The target is the nicotinamide riboside transporter PnuC from Hydrocarboniphaga daqingensis: MHVLESKSLHWQQNRAIALEWSGAILGMSGSLIMSVNQPWSKWAWAIWLVSNLLLLFYALMRRSYGLITMQVFFTGTSMLGFYRWIIA

The starting design is a 91-residue minibinder: NEKEELEKELKRLKKEKKELKKQIASLQLKNDALVLKYAAAKEDDDDDDEDDEILREMVDIESKLAKLILKLPDVPKKEAKVKAKIKKADN

Folding the sequences together gives this model.
């Protein structure tokens, strides 16, 4: 029982750390892609959307309601950018 | 002449587009840094004032980003129209 519980805690901690850094790295990558100013740089909006969703899941795992609220707004902004840049 | 004026407008629009892209990229980088800072501050449960300040900075960044996103598509559309006019003038 304790071994399974300890193993579950380690997996949850590893997932939270992975989500946090994966989201941040993707966000930074999107910003680099946008700065390159190429025709394909418009796909930075898709990268930022994925990044914001990863950070939203991180916020949900930590039960950080302030961060959850902000990641919802940033996800909405990324969806708006994706719509206006790629679809419209 | 008409072509010269169109080429000046195209140059101005390219500069404006580049500047908008830089501002958007900078704001996204600041947001990512603030999320990491907030996560670190949250692990220290004793400092609620720092958490609130970080969230306030995030709100400010979101507002600025939304305004820039609304401007950006207009600039590429104008650029495409000017390019088409220049190409037509060459014929």
């Amino acid at each position: 029982m304790h071994v399974l519980e300890s193993k579950s805690l380690h997996w949850q901690q590893n997932r939270a750390i992975a989500l946090e850094w994966s989201g941040a790295i993707l966000g930074m990558s999107g910003s680099l892609i946008m700065s390159v100013n190429q025709p394909w740089s418009k796909w930075a909006w898709a990268i930022w959307l994925v990044s914001n969703l990863l950070l939203l899941f991180y916020a949900l795992m930590r039960r950080s309601y302030g961060l959850i609220t902000m990641q919802v707004f940033f996800t909405g902004t990324s969806m708006l950018g994706f719509y206006r840049w790629i679809i419209a | 002449n008409e072509k010269e004026e169109l080429e000046k407008e195209l140059k101005r629009l390219k500069k404006e587009k580049k500047e908008l892209k830089k501002q958007i990229a900078s704001l996204q980088l600041k947001n990512d840094a603030l999320v990491l800072k907030y996560a670190a501050a949250k692990e220290d449960d004793d400092d609620d004032d720092e958490d609130d300040e970080i969230l306030r900075e995030m709100v400010d960044i979101e507002s600025k980003l939304a305004k820039l996103i609304l401007k950006l598509p207009d600039v590429p559309k104008k650029e495409a129209k000017v390019k088409a006019k220049i190409k037509k003038a060459d014929n």

The site is mostly helical and rich in aromatic residues and methionines. The binder's first helix runs from target Trp85 and Trp45, past Met28, to Tyr58, while its second lies along target Met70, Phe73, Phe74 and Thr77. All structures and outcomes here are model predictions, not measurements. Each variant adds substitutions to the baseline, the best binder design so far.

Q: What does L36F/A39H do in the first helix?

A: The variant is predicted to bind more weakly. In the baseline, binder Leu36 rests against target Glu20, Trp21 and Ala24, and binder Ala39 against target Tyr58. Larger rings may crowd these spots, but the variant cannot be placed reliably enough to tell.

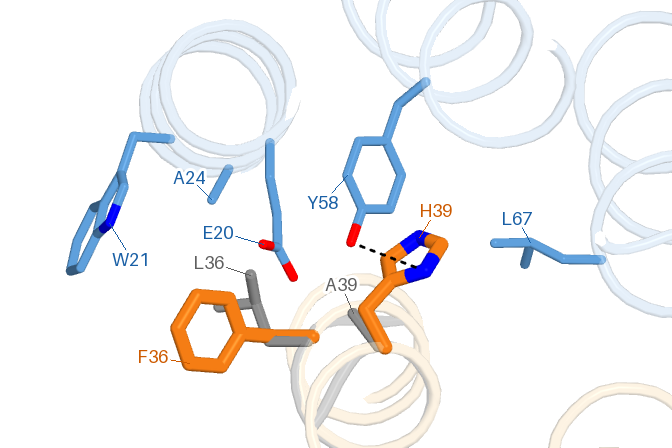
L36F and A39H near target Glu20, Trp21, Ala24 and Tyr58, with old side chains gray, new ones orange and target residues blue. In every panel, a dashed line is a polar contact in that particular model; the discussion ignores those that don't recur across predictions.

Q: How does K17M/P73V, with a substitution in each helix, fare?

A: The modelled interface deteriorates. Binder Lys17 only grazes target Asn37, whereas binder Pro73 lies against target Arg84. Replacing proline could alter the local backbone, though the new contacts are too uncertain to explain the loss.

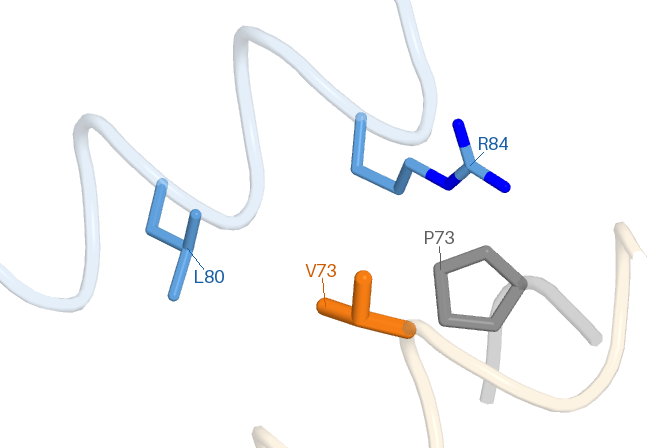
P73V beside target Leu80 and Arg84.

Q: What happens when K18R/K42Q replaces two first-helix lysines?

A: Predicted binding is about the same, and the baseline stays. Both lysines hardly reach the target. Now binder Arg18 meets target Asn37, binder Gln42 hydrogen-bonds to target Ser64, and the backbone of binder Leu29 bonds to target Ser31. These additions bring no evident benefit.

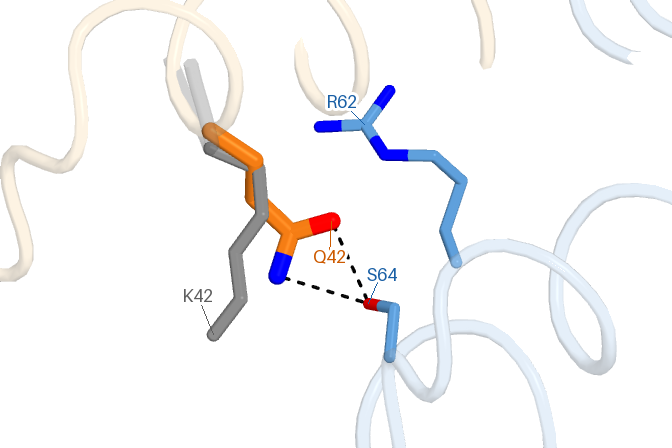
K42Q with target Arg62 and Ser64.

Q: What comes of L36Y/L55I?

A: Weaker binding is predicted, with no dependable arrangement of the complex. Tyrosine puts a large ring where binder Leu36 fits against target Glu20, Trp21 and Ala24. In the second helix, isoleucine moves the branch point of binder Leu55, which touches target Gly66. Either change of shape could be responsible.

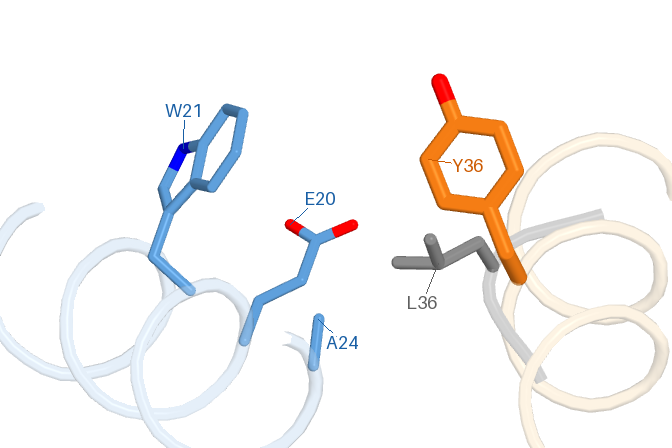
L36Y alongside target Glu20, Trp21 and Ala24.

Q: How does the first helix respond to A25M/Y38L?

A: The modelled interface deteriorates, and the binder's position becomes uncertain. Binder Ala25 sits against target Ser31 and Met34, close enough for its backbone to bond to that serine, so methionine may lack room. Leucine also removes the hydroxyl of binder Tyr38, a residue that hydrogen-bonds to target Ser64 and touches target Leu67.

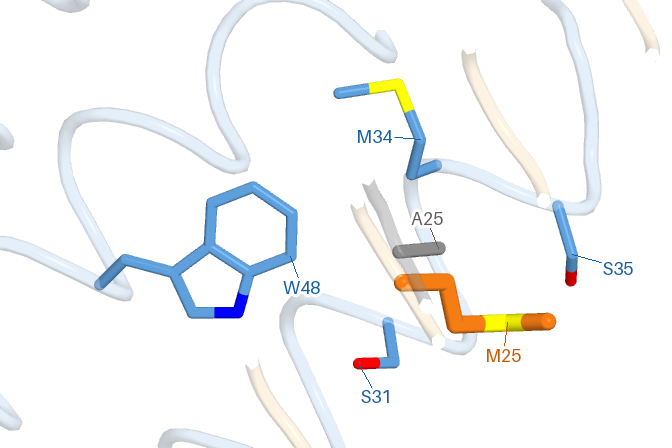
A25M among target Ser31, Met34, Ser35 and Trp48.

Q: What about L55E/E62L, which swaps a leucine and a glutamate in the second helix?

A: This variant is predicted to bind far more tightly and becomes the baseline. Binder Glu62 hydrogen-bonds to target Thr77 but holds a charge against target Phe73 and Phe74. Its replacement, Leu62, nestles against target Met70 and Phe73, plausibly a better match for that oily patch. Binder Glu55 gives up the leucine's contact with target Gly66 and finds no lasting partner.

The first helix also adjusts: binder Lys17, Ala25 and Leu27 gain target Trp85, Trp48 and Phe74, respectively, while binder Ala39 leaves target Tyr58. The improvement belongs to the two substitutions together.

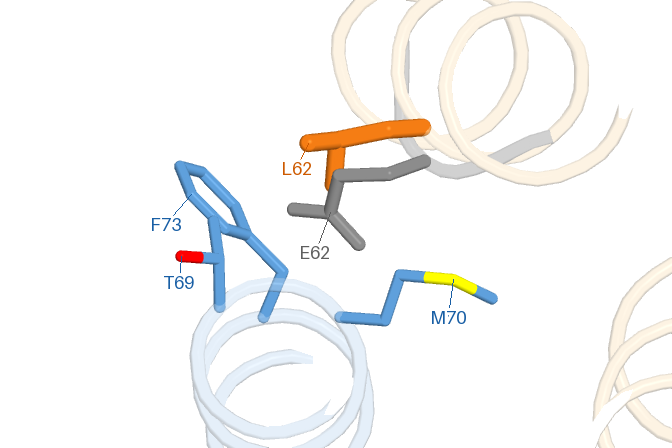
E62L near target Thr69, Met70 and Phe73, with the earlier binder overlaid on the new pose.

Q: What is the effect of D32N/L36F in the first helix?

A: The modelled interface deteriorates sharply. Binder Asp32 lies against target Ala24 and Gly27 and hydrogen-bonds to the backbone of target Met28; asparagine bonds to the backbone of target Ala24 instead. Binder Phe36 loses the leucine's contact with target Trp21. The newly gained contacts of binder Lys17, Ala25 and Leu27 also vanish, suggesting that the helix shifts.

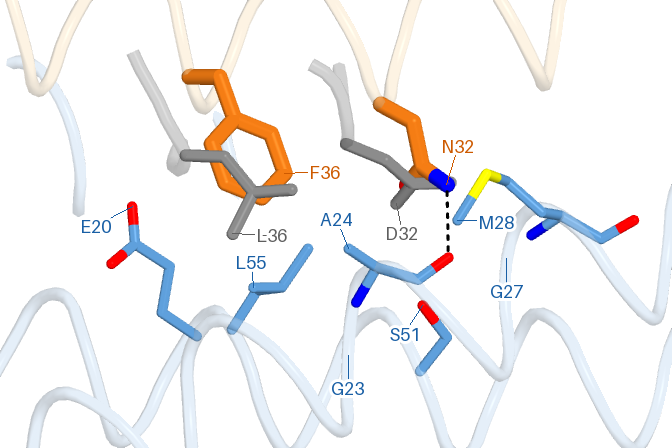
D32N and L36F with target Glu20, Ala24, Gly27 and Met28.

Q: How does K21D/L65I compare with the baseline?

A: It is predicted to bind more weakly. In the first helix, binder Lys21 touches target Met34 and Trp85, and the shorter aspartate keeps only the methionine. In the second, binder Leu65 spans target Phe73, Phe74 and Thr77, while isoleucine keeps only Phe74. Thinner packing at either position could account for the result.

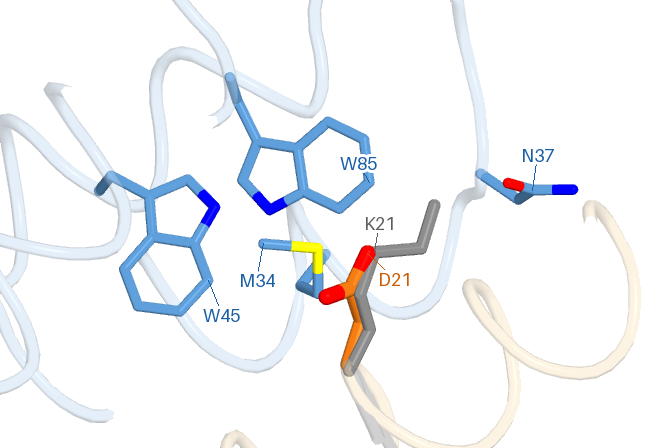
K21D near target Met34, Asn37, Trp45 and Trp85.

Q: What follows from L36R/L62F?

A: Predicted binding is much weaker, and no trustworthy placement emerges. Arginine might be expected to pair with target Glu20, but it replaces binder Leu36, which also covers target Trp21 and Ala24. Phenylalanine may be too bulky for the place binder Leu62 occupies beside target Met70 and Phe73.

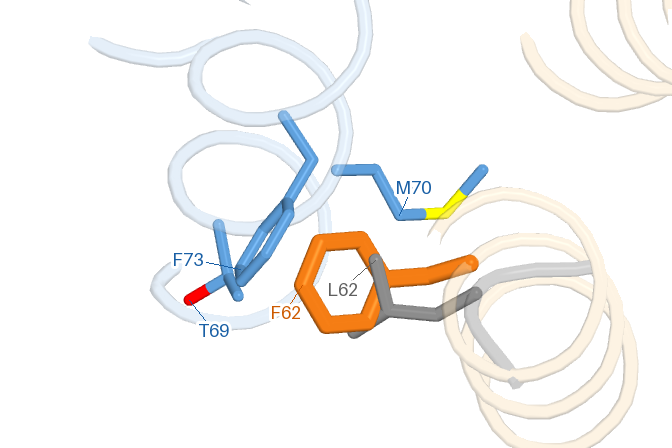
L62F by target Thr69, Met70 and Phe73, with the variant overlaid on the earlier design's pose.

Q: What if L29F/I69H adds a ring to each helix?

A: The modelled interface deteriorates. Binder Phe29 keeps the leucine's contacts with target Met28 and Ser31, and binder His69 keeps target Thr77 while adding Trp45. These contacts do not explain the decline, although placing polar histidine in greasy surroundings may carry a cost.

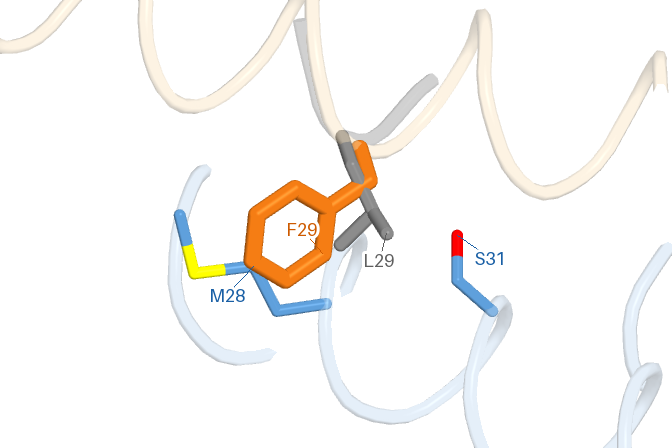
L29F next to target Met28 and Ser31.

Q: Where does Y38H/P76S lead?

A: The variant is predicted to bind far more weakly, and its contacts cannot be assigned. In this baseline, binder Tyr38 reaches across target Tyr58, Arg62, Ser64 and Leu67, and binder Pro76, in the second helix, touches target Trp85. The smaller, more polar replacements may loosen both ends of the interface.

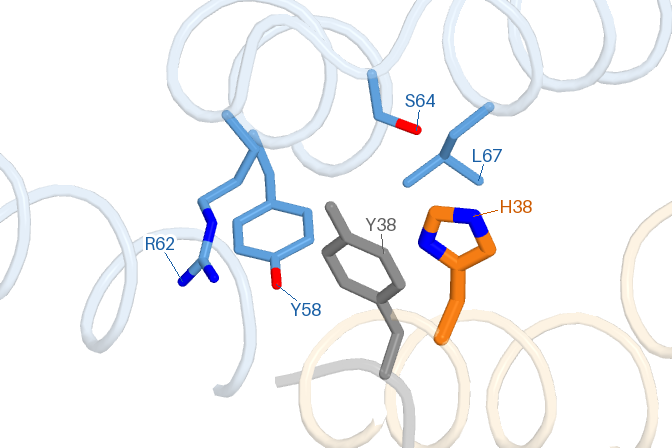
Y38H among target Tyr58, Arg62, Ser64 and Leu67.

Q: How does the second helix take the larger side chains of L65W/P76M?

A: Binding is predicted to weaken. Binder Trp65 retains the leucine's partners and adds a hydrogen bond to target Thr77, while binder Met76 still meets target Trp85. However, binder Lys17 and Lys21 lose that tryptophan, and binder Ile24 loses target Trp45. Extra bulk on one helix may disturb the seating of the other.

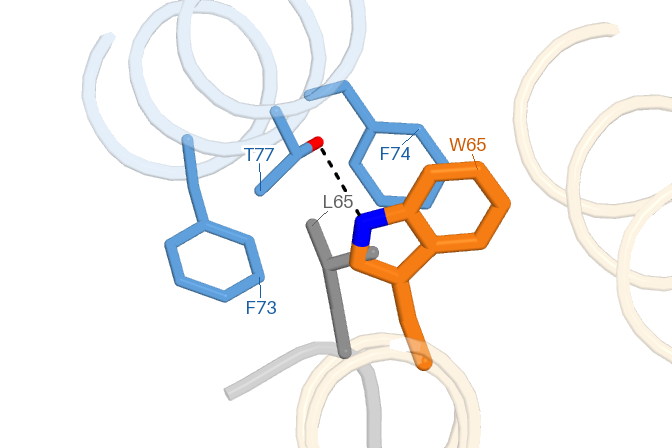
L65W with target Phe73, Phe74 and Thr77.

Q: And L62Q/P76A, in the same helix?

A: The modelled interface deteriorates greatly, leaving the binding geometry unresolved. Glutamine returns a polar group to the spot where binder Leu62 meets target Met70 and Phe73. That fits a preference for leucine there, but replacing binder Pro76 beside target Trp85 may also contribute.

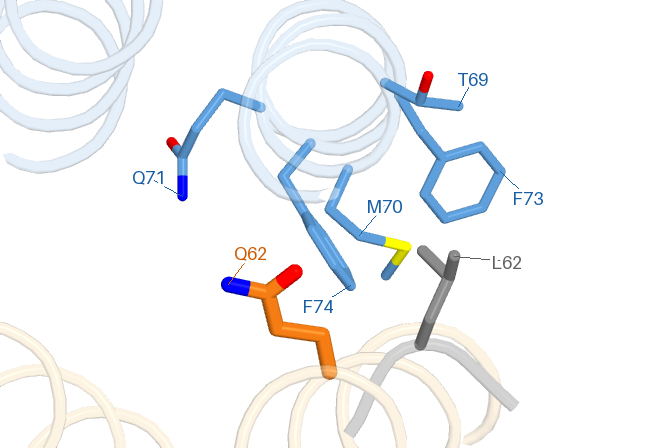
L62Q near target Met70, Phe73 and Phe74.

Q: What does reversing two first-helix charges with K17E/K21D do?

A: The modelled interface improves greatly, and this variant becomes the baseline. Both old lysines lean on target Trp85, whereas binder Glu17 and Asp21 each form a salt bridge with target Arg84. Glu17 still touches the tryptophan, and Asp21 hydrogen-bonds to it while trading target Met34 for Trp45.

Charge complementarity is the likely reason. Yet K21D forms no such bridge when paired with L65I, so its value seems to depend on context, and neither substitution can take sole credit.

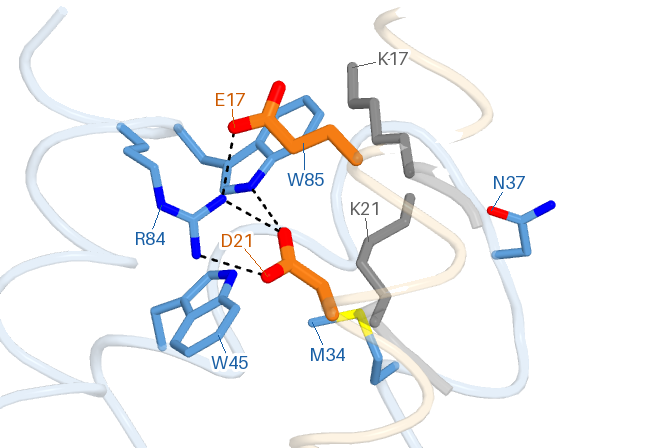
K17E and K21D with target Met34, Trp45, Arg84 and Trp85.

Q: How does Q28E/L29W, at adjacent first-helix positions, turn out?

A: Predicted binding is essentially unchanged, so the baseline is kept. Like the glutamine, binder Glu28 touches target Trp48 and Phe74 and hydrogen-bonds to target Ser78, and it adds a bond to target Asn52. Binder Trp29 extends the leucine's contact with target Met28 to Ser31 and Leu32. The cost of burying a charge might offset these gains.

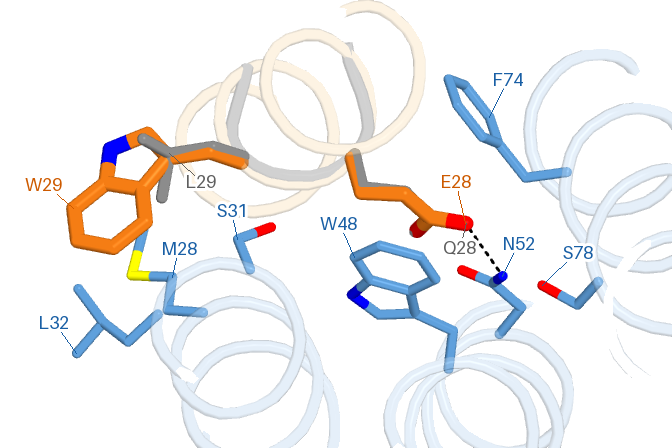
Q28E and L29W near target Met28, Leu32, Trp48, Asn52 and Ser78.

Q: What happens with the shorter side chains of Q28S/Y38N?

A: The design is predicted to bind more weakly. Binder Ser28 keeps target Phe74 but loses Trp48 and the bond to Ser78. Binder Asn38 merely brushes target Leu67, giving up the tyrosine's broad coverage. Both probably fall short of their former partners, and binder Asn31 also loses its hydrogen bond to target Gln71.

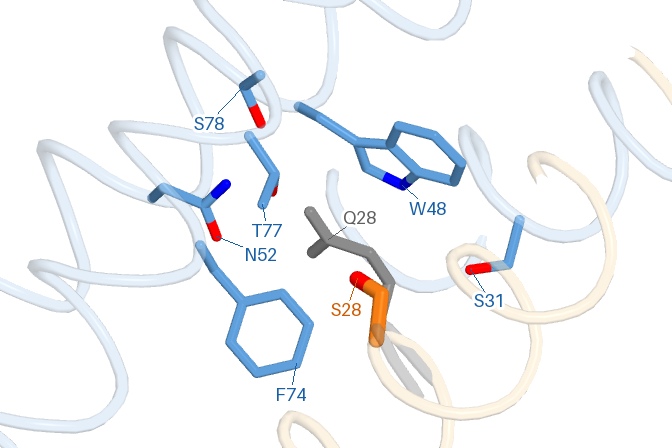
Q28S among target Trp48, Asn52, Phe74 and Ser78.

Q: What does Q28V/I69F change?

A: A large deterioration appears in the modelled interface, with no reliable fit to inspect. Valine cannot reproduce the side-chain hydrogen bond from binder Gln28 to target Ser78. Phenylalanine may also overfill the space that binder Ile69 takes up against target Phe73 and Thr77.

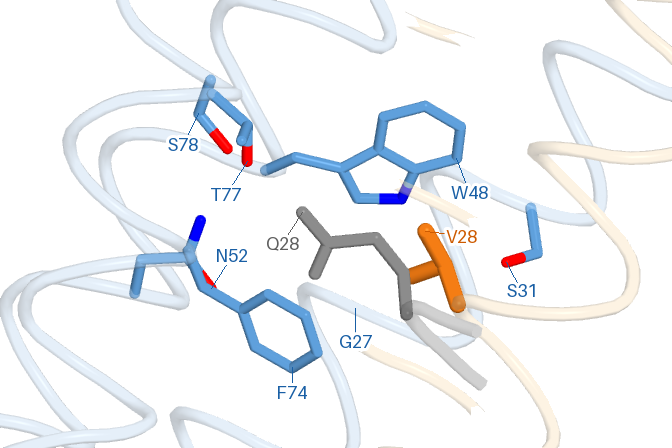
Q28V beside target Trp48, Phe74, Thr77 and Ser78.

Q: What is the result of D21R/A25D?

A: Far weaker binding is predicted, and the new contacts are uncertain. Arginine puts a positive charge where binder Asp21 pairs with target Arg84, inviting repulsion. Aspartate brings charge and bulk to the close approach of binder Ala25 to target Ser31, Met34 and Trp48. Either could be costly.

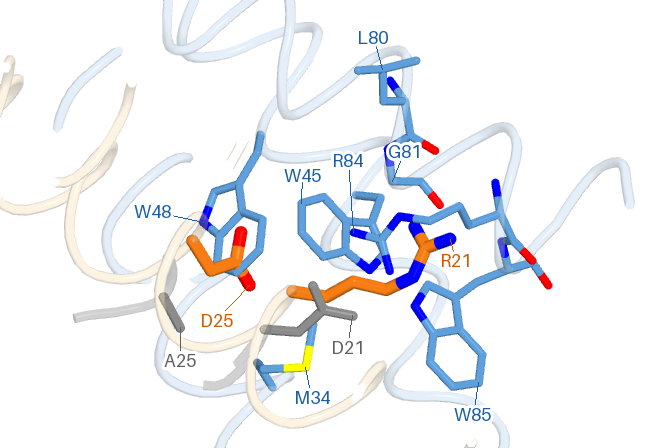
D21R and A25D near target Met34, Trp48, Arg84 and Trp85, with the variant overlaid on the earlier design's pose.

Q: How does L29W/P76F perform?

A: The modelled interface holds about level, and the substitutions are not carried forward. Binder Trp29 again reaches beyond target Met28 to Ser31 and Leu32. Binder Phe76 lies against target Tyr83 and Arg84, where proline only skims the arginine. There seems to be room for both rings, but little reward for filling it.

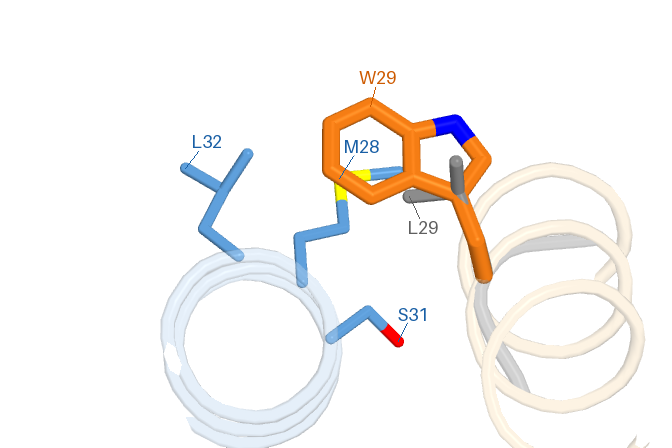
L29W with target Met28, Ser31 and Leu32.

The best design overall carries K17E/K21D/L55E/E62L and is predicted to bind far more tightly than the start, with a confidently modelled interface: NEKEELEKELKRLKKEEKELDKQIASLQLKNDALVLKYAAAKEDDDDDDEDDEIEREMVDILSKLAKLILKLPDVPKKEAKVKAKIKKADN

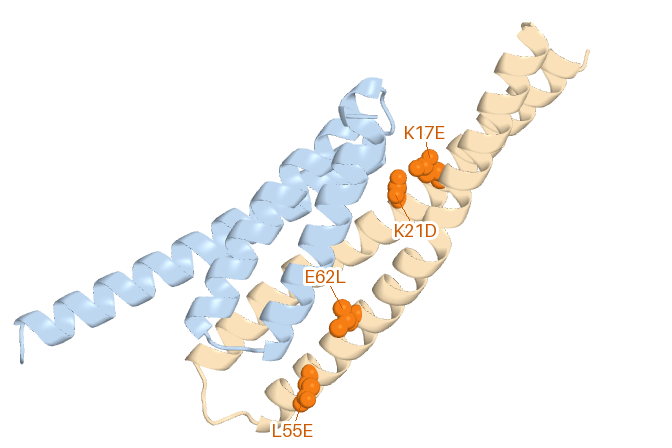
The whole final complex, with the target pale blue, the binder pale orange and side chains that differ from the start as orange spheres.

Against this target, the predictions favor a binder with well-fitted nonpolar packing and acidic residues at one end. Binder Glu17 and Asp21 engage target Arg84 and Trp85. In the second helix, binder Met58, Ile61, Leu62, Leu65 and Ile69 cover the stretch around target Met70, Phe73, Phe74 and Thr77, while binder Glu55 needs no steady partner. Leucine is favored at binder positions 62 and 65, and isoleucine at 69.

Along the binder's first helix, the predictions favor a small Ala25 near target Ser31, a long hydrogen-bonding glutamine or glutamate at position 28, and Asp32 against the target backbone. They also favor keeping binder Leu36 beside target Trp21 and the broad ring of binder Tyr38 near target Tyr58. Because every substitution comes paired with another, these individual preferences are inferences.

The changes to avoid, by the same predictions, are positive charge facing target Arg84, polar or aromatic replacements in the second helix's nonpolar strip, extra bulk at binder positions 25 and 36, and shorter side chains at 28 and 38. Binder positions 29 and 76 can accommodate tryptophan and phenylalanine, respectively, but the added contact brings no predicted gain in binding.